Client: The target is an acyl carrier protein from Actinophytocola sp., or possibly one domain of it: MSDWDDRFPALLSESLPELPEGAVLESDTDLAAAGLDSVQLISLVMALEAEYGVTFADEYFSSKTFATPGTVWQAVLELRSEKKEVPQSR

The starting nanobody, numbered sequentially like the target, is: QVQLVETGGGLVQAGGSLRLSCATSGFISSGALLGWYRQAPGKERELVASILMDWGTAYADSVKGRFTISRDNAKNTISLEMNSLKPDDTAVYYCNIFYRSGGGKNNWGQGTQVTVSS

Consultant: Every structure and binding outcome here is computed, not measured.

Client: The binder's Gly103, in CDR3, grazes the target's Met46. Does tryptophan in its place leave binding unchanged?

Consultant: No, predicted binding drops sharply, and no reliable pose emerges. There may be no room for so large a ring.

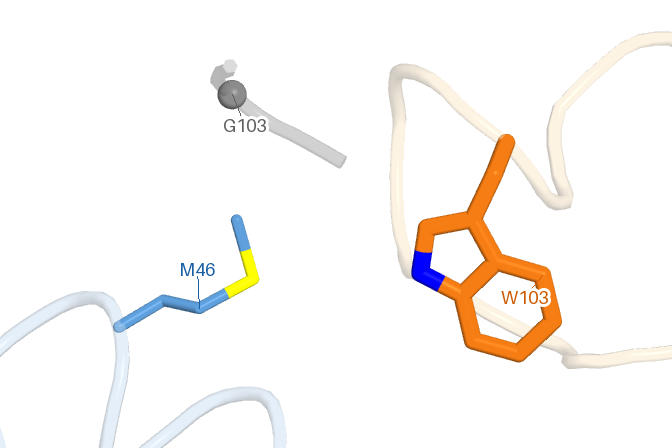
Tryptophan in place of Gly103, overlaid on the earlier pose near Met46, with old side chains gray, new ones orange and target residues blue. Here and below, any dashes link polar atoms that lie close in one sampled model; the text counts only contacts that most of the models share.

Client: Gly31, in the binder's CDR1, brushes the target's Ile42, Asp58 and Phe61. Is a candidate with histidine there worse than the reference, our best design so far?

Consultant: Yes, it is predicted to be far worse, with no dependable pose. The loop may need glycine's small size or flexibility.

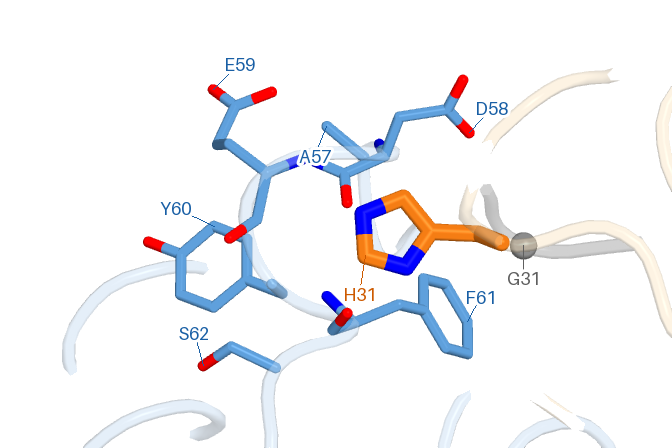
Histidine in place of Gly31, overlaid on the earlier pose near target Asp58 and Phe61.

Client: How would proline in place of Gly104, which skims the target's Met46, change the interaction?

Consultant: It would weaken it, the predictions say. Proline packs against Met46, while binder Trp55 trades target Asp37 for Ser63. Stiffening CDR3 may cost more than the contact repays.

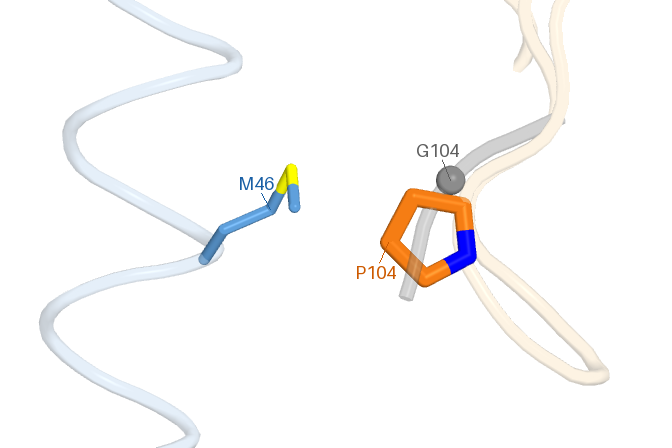
Proline in place of Gly104, beside target Met46.

Client: Characterise threonine in place of Ser29, valine in place of Leu33 and arginine in place of Ser50. On the target, Ser29 grazes Asp58, Leu33 rests on Ser38, Val39 and Ile42, and Ser50 hydrogen-bonds to Ser38.

Consultant: Greatly impaired binding is predicted, without a credible pose. Valine may fall short or arginine may crowd Ser38, but their effects cannot be separated.

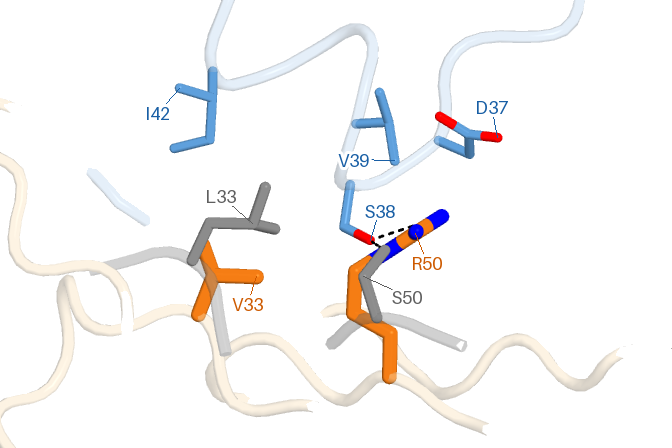
Valine in place of Leu33 and arginine in place of Ser50, near target Ser38, Val39 and Ile42.

Client: Take leucine in place of Gly56, tyrosine in place of Ala58 and tyrosine in place of Arg100. Gly56 brushes target Ser38; Ala58 meets Asp37 and bonds to Ser38 through its backbone. Arg100 lies on Ile42, Val45, Met46 and Phe61, salt-bridges Glu49 and bonds to Phe56's backbone. Is binding unchanged?

Consultant: No, predicted binding goes up, and this becomes the reference. Leu56 packs against target Asp37, Ser38 and Leu41, and Tyr58 adds Val39. Tyr100 gives up the Phe56 bond but covers the same hydrophobic patch and hydrogen-bonds to Glu49. Burying more greasy surface probably helps, though the credit is shared.

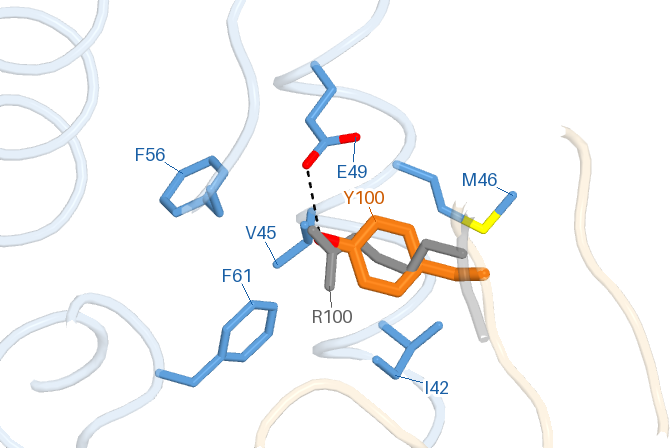
Tyrosine in place of Arg100, among target Ile42, Val45, Met46, Glu49 and Phe61.

Client: Is asparagine in place of Ser30, with aspartate in place of Tyr99, worse? Ser30 now only grazes target Asp58 and Phe61, and Tyr99 has no lasting contact.

Consultant: No, it is predicted to be equivalent, so the reference stays. Asn30 hydrogen-bonds to Asp58 and leans on Phe61, while Asp99 makes no stable contact. The new bonds may merely replace bonds to water.

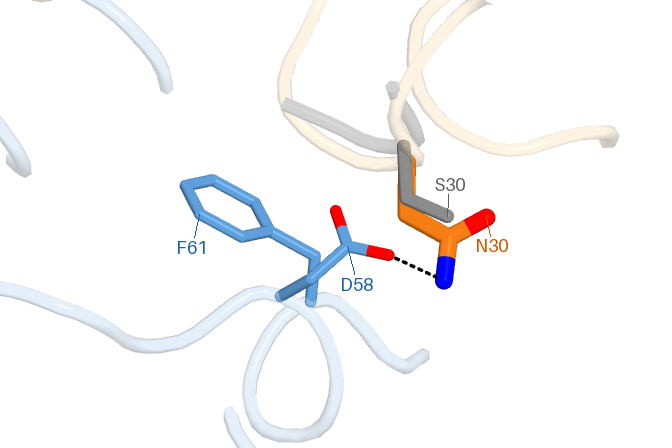
Asparagine in place of Ser30, beside target Asp58 and Phe61.

Client: How would lysine in place of Ser101, which has no persistent target contact, change the interaction?

Consultant: It is expected to strengthen it, and we keep it. Lys101 hydrogen-bonds to the backbone of target Phe56. Its reach, and a positive charge near Glu49, plausibly explain the gain.

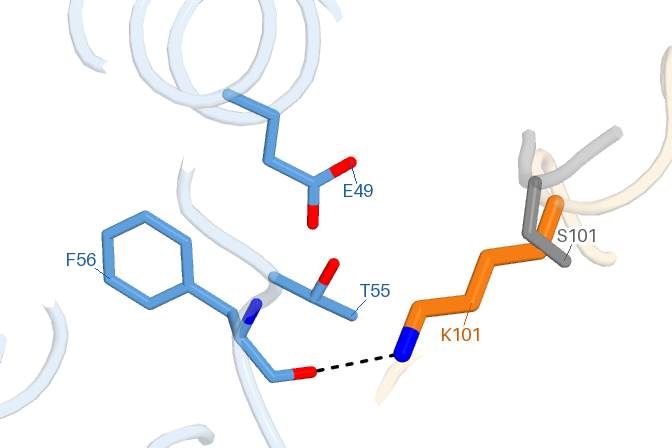
Lysine in place of Ser101, near target Glu49, Thr55 and Phe56.

Client: Characterise valine in place of Ser50 with alanine in place of Thr57. Both old residues hydrogen-bond to target Ser38 through their backbones, and Ser50 also through its side chain.

Consultant: Improved binding is predicted, making this the reference. Both backbone bonds survive, so the hydroxyls appear dispensable. Binder Ser30 settles against target Asp58 and Phe61, while binder Leu52 leaves Ser38 and Ile42. The contacts do not clearly explain the gain.

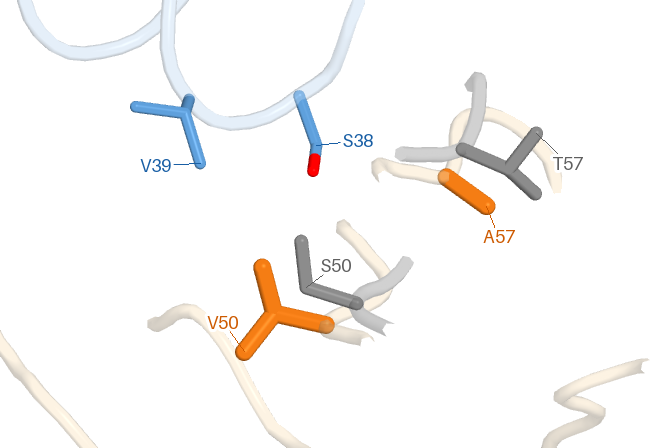
Valine in place of Ser50 and alanine in place of Thr57, near target Ser38 and Val39.

Client: Ser30 now packs against target Asp58 and Phe61, its backbone bonding to Asp58. Does glycine in its place leave binding unchanged?

Consultant: Yes, essentially unchanged in the model, and the reference stands. The backbone bond persists and binder Met53 picks up Phe61, so the serine side chain seems to matter little.

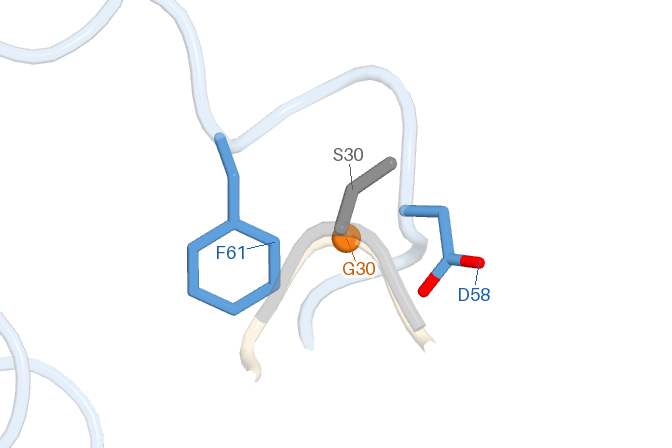
Glycine in place of Ser30, beside target Asp58 and Phe61.

Client: Consider arginine in place of Gly31, phenylalanine in place of Leu52 and asparagine in place of Tyr100. Gly31 skims target Phe61, Leu52 sits on Leu41 and Phe61, and Tyr100 covers the hydrophobic patch. Is that worse?

Consultant: Yes, far worse by prediction, with no trustworthy pose. Crowding around Phe61 and losing the tyrosine ring could both contribute.

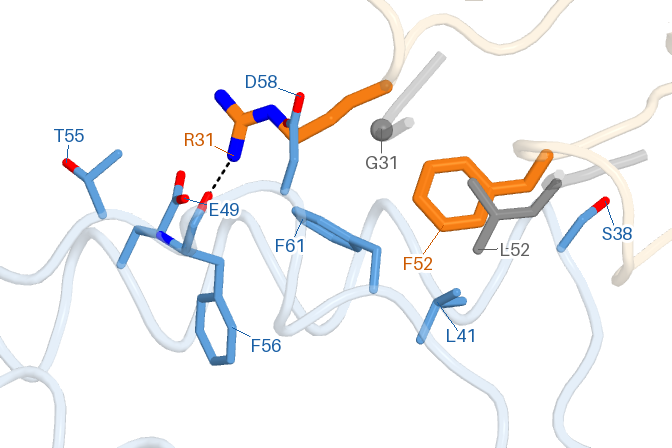
Phenylalanine in place of Leu52 and arginine in place of Gly31, near target Leu41, Asp58 and Phe61.

Client: In the current reference, Lys101 only brushes target Glu49, Thr55 and Phe56. How would arginine in its place change things?

Consultant: It likely wouldn't change predicted binding, so lysine stays. Arg101 salt-bridges Glu49, touches Thr55 and bonds to Phe56's backbone. Either long, positive side chain seems to suffice.

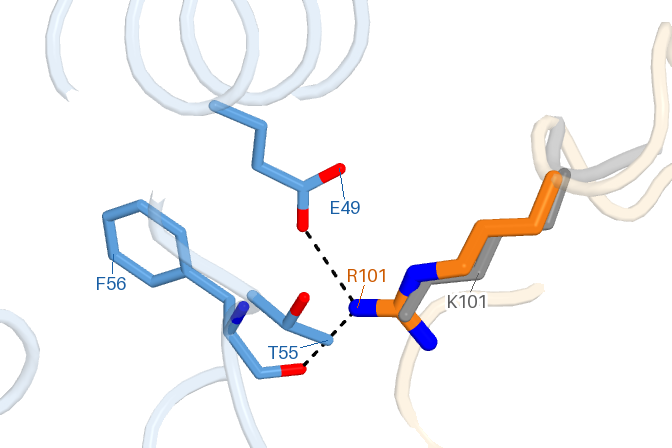
Arginine in place of Lys101, beside target Glu49, Thr55 and Phe56.

Client: Characterise leucine in place of Ser29, valine in place of Leu33 and serine in place of Ala57. Ser29 now hydrogen-bonds to target Asp58, Leu33 spans Ser38, Val39 and Ile42, and Ala57 pairs backbones with Ser38.

Consultant: Severely impaired binding is predicted, with no reliable pose. Leucine cannot supply serine's hydroxyl bond, and Val33 is again suspect, though neither is tested alone.

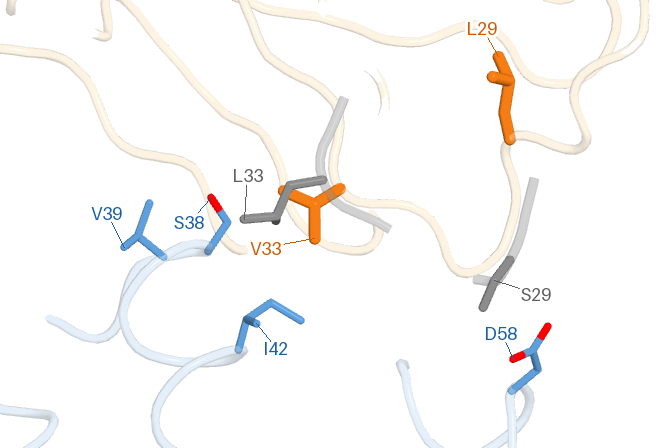
Valine in place of Leu33 and leucine in place of Ser29, overlaid on the earlier pose near target Val39, Ile42 and Asp58.

Client: Is binding unchanged with tyrosine in place of Trp55 and arginine in place of Tyr100? Trp55 lies against target Leu41, Ser62 and Ser63; Tyr100 covers Ile42, Val45, Met46 and Phe61 and bonds to Glu49.

Consultant: No, computed binding falls steeply. Tyr55 retains only Ser63. Arg100 regains its Glu49 salt bridge and Phe56 bond but misses Ile42. Polar contacts apparently cannot replace the lost aromatic packing.

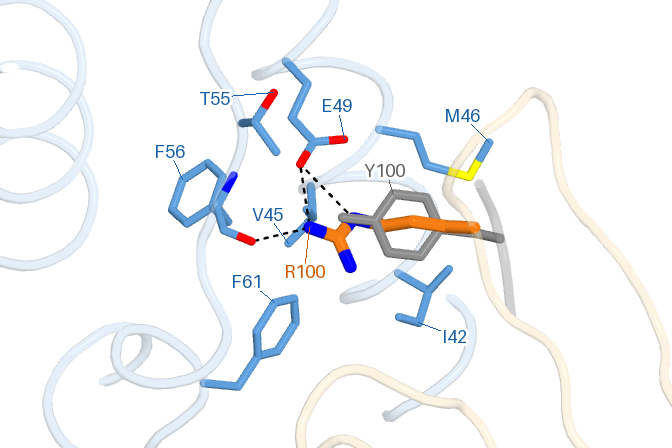
Arginine in place of Tyr100, among target Ile42, Val45, Met46, Glu49 and Phe56.

Client: Is the candidate with glycine in place of Ser30, serine in place of Gly31 and arginine in place of Lys101 worse? The first two positions face target Asp58 and Phe61, and Lys101 grazes Glu49, Thr55 and Phe56.

Consultant: Yes, it is modelled as worse. Ser31 presses on Phe61, Arg101 salt-bridges Glu49, and binder Leu33 loses target Val39. Gly30 and Arg101 are each neutral alone, so even serine may be too much at position 31.

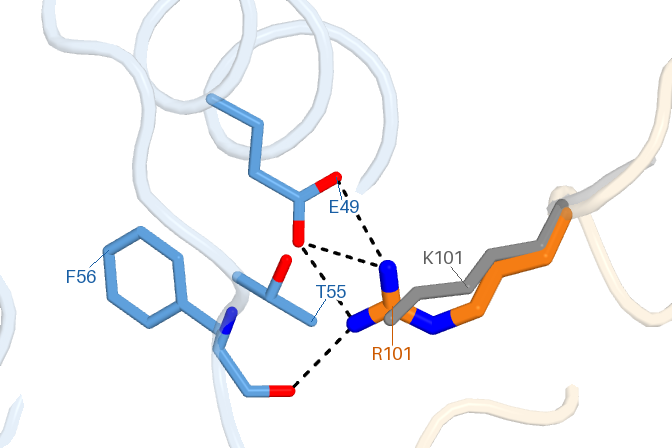
Arginine in place of Lys101, near target Glu49, Thr55 and Phe56.

Client: How would tryptophan in place of Gly31 and isoleucine in place of Leu33 change the interaction? Gly31 skims target Ile42, Asp58 and Phe61, and Leu33 rests on Ser38, Val39 and Ile42.

Consultant: They are expected to weaken it greatly, leaving no convincing pose. Bulk at 31 could be enough, as histidine suggests, so isoleucine's share is unclear.

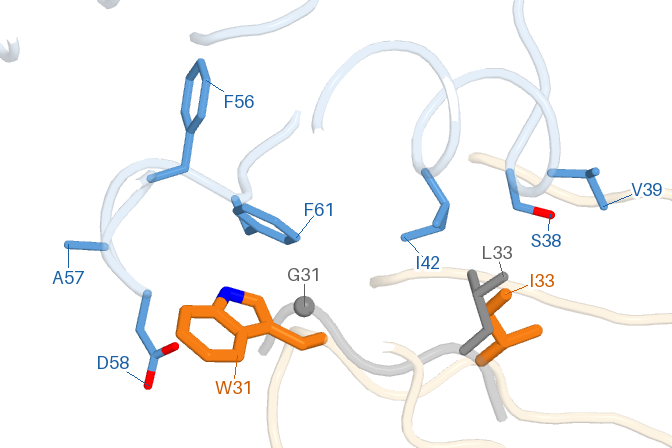
Tryptophan in place of Gly31 and isoleucine in place of Leu33, near target Val39, Ile42, Asp58 and Phe61.

Client: Characterise leucine in place of Ile51, which grazes target Ser38, with tryptophan in place of Ala57, whose backbone bonds to it.

Consultant: Heavily impaired binding is predicted. Leu51 makes no steady contact, and Trp57 loses the bond, only brushing Asp37 and Ser38. CDR2 probably no longer seats closely there.

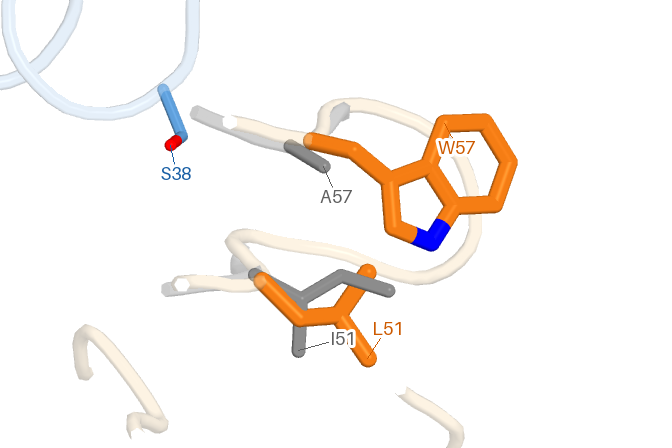
Tryptophan in place of Ala57 and leucine in place of Ile51, beside target Ser38.

Client: Do leucine in place of Gly31, isoleucine in place of Leu33 and aspartate in place of Lys101 leave binding unchanged? Gly31 grazes target Phe61, Leu33 meets Val39 and Ile42, and Lys101 brushes Glu49.

Consultant: No, predicted binding plunges, and no firm pose remains. Besides possible crowding in CDR1, aspartate may repel Glu49.

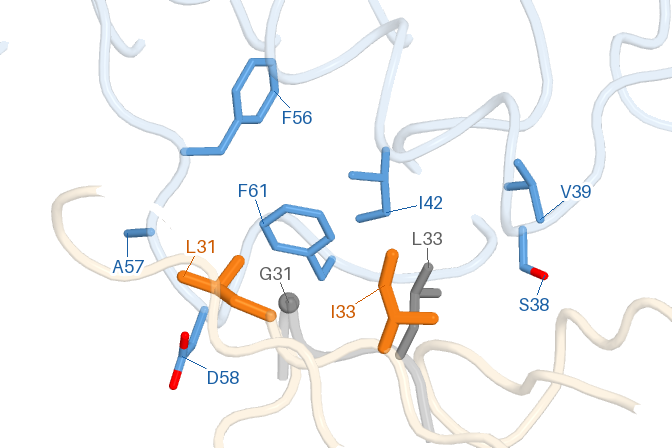
Isoleucine in place of Leu33 and leucine in place of Gly31, near target Val39, Ile42 and Phe61.

Client: Is isoleucine in place of Leu33, with arginine in place of Tyr100, worse? Both old residues pack against target Ile42, from CDR1 and CDR3 respectively.

Consultant: Yes, the prediction is far worse, with no settled pose. Other designs with Arg100 do find a pose, which casts suspicion on isoleucine, perhaps because it branches closer to the backbone.

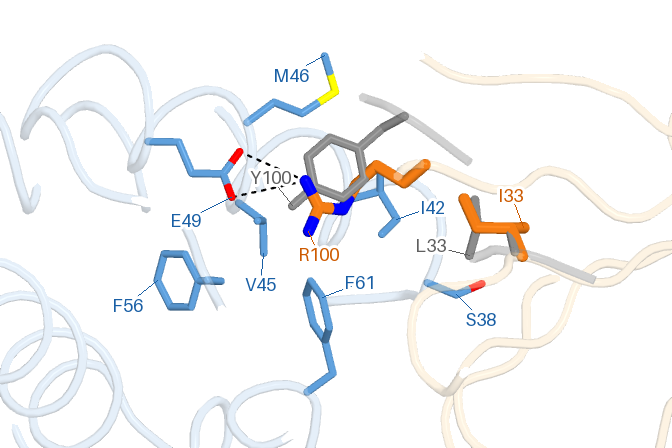
Arginine in place of Tyr100 and isoleucine in place of Leu33, around target Ile42, Met46 and Glu49.

Client: How would glycine in place of Ser30, serine in place of Gly31 and serine in place of Tyr58 change the interaction? The first two face target Asp58 and Phe61; Tyr58 covers Asp37 and Val39, its backbone bonding to Ser38.

Consultant: They would weaken it greatly, according to the model. Ser31 again meets Phe61, while Ser58 keeps tyrosine's partners and adds a bond to Asp37. The smaller side chain probably buries less surface, adding to any cost from Ser31.

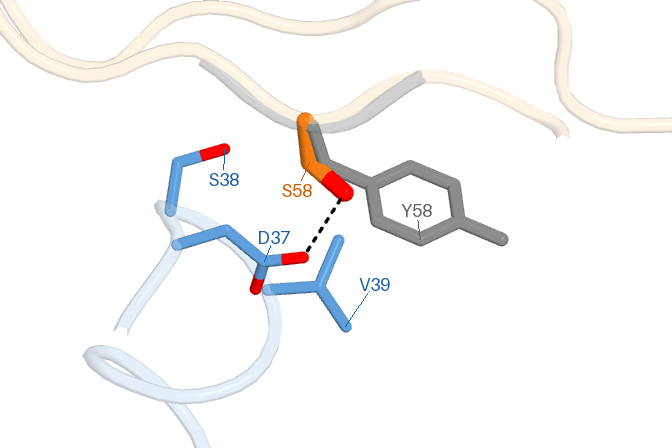
Serine in place of Tyr58, beside target Asp37, Ser38 and Val39.

Client: Which design comes out best?

Consultant: The one carrying Val50, Leu56, Ala57, Tyr58, Tyr100 and Lys101. It is predicted to bind far better than the start, with a confidently modelled interface: QVQLVETGGGLVQAGGSLRLSCATSGFISSGALLGWYRQAPGKERELVAVILMDWLAYYADSVKGRFTISRDNAKNTISLEMNSLKPDDTAVYYCNIFYYKGGGKNNWGQGTQVTVSS

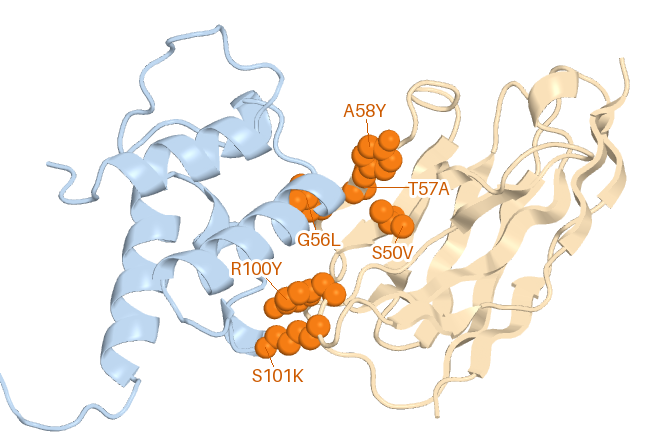
The final complex, with the target pale blue, the binder pale orange and side chains that differ from the start as orange spheres.

Client: What does this target want from a binder?

Consultant: The predictions favor hydrophobic cover anchored by backbone hydrogen bonds. Binder Tyr100 lays a ring over target Ile42, Val45, Met46 and Phe61 and bonds to Glu49, with lysine or arginine at 101 alongside. Binder Leu33, Leu52, Trp55, Leu56 and Tyr58 cover the target from Leu36 to Ile42, while the backbones at 50, 57 and 58 hold target Ser38. Binder Ser29 and the backbone at 30 bond to target Asp58.

They disfavor replacing Gly31, tryptophan at 103 and proline at 104. Judging only from combined mutations, they also disfavor valine or isoleucine at 33, bulk at 57 and losing the large rings at 55, 58 or 100. Extra polar contacts do not reliably improve predicted binding.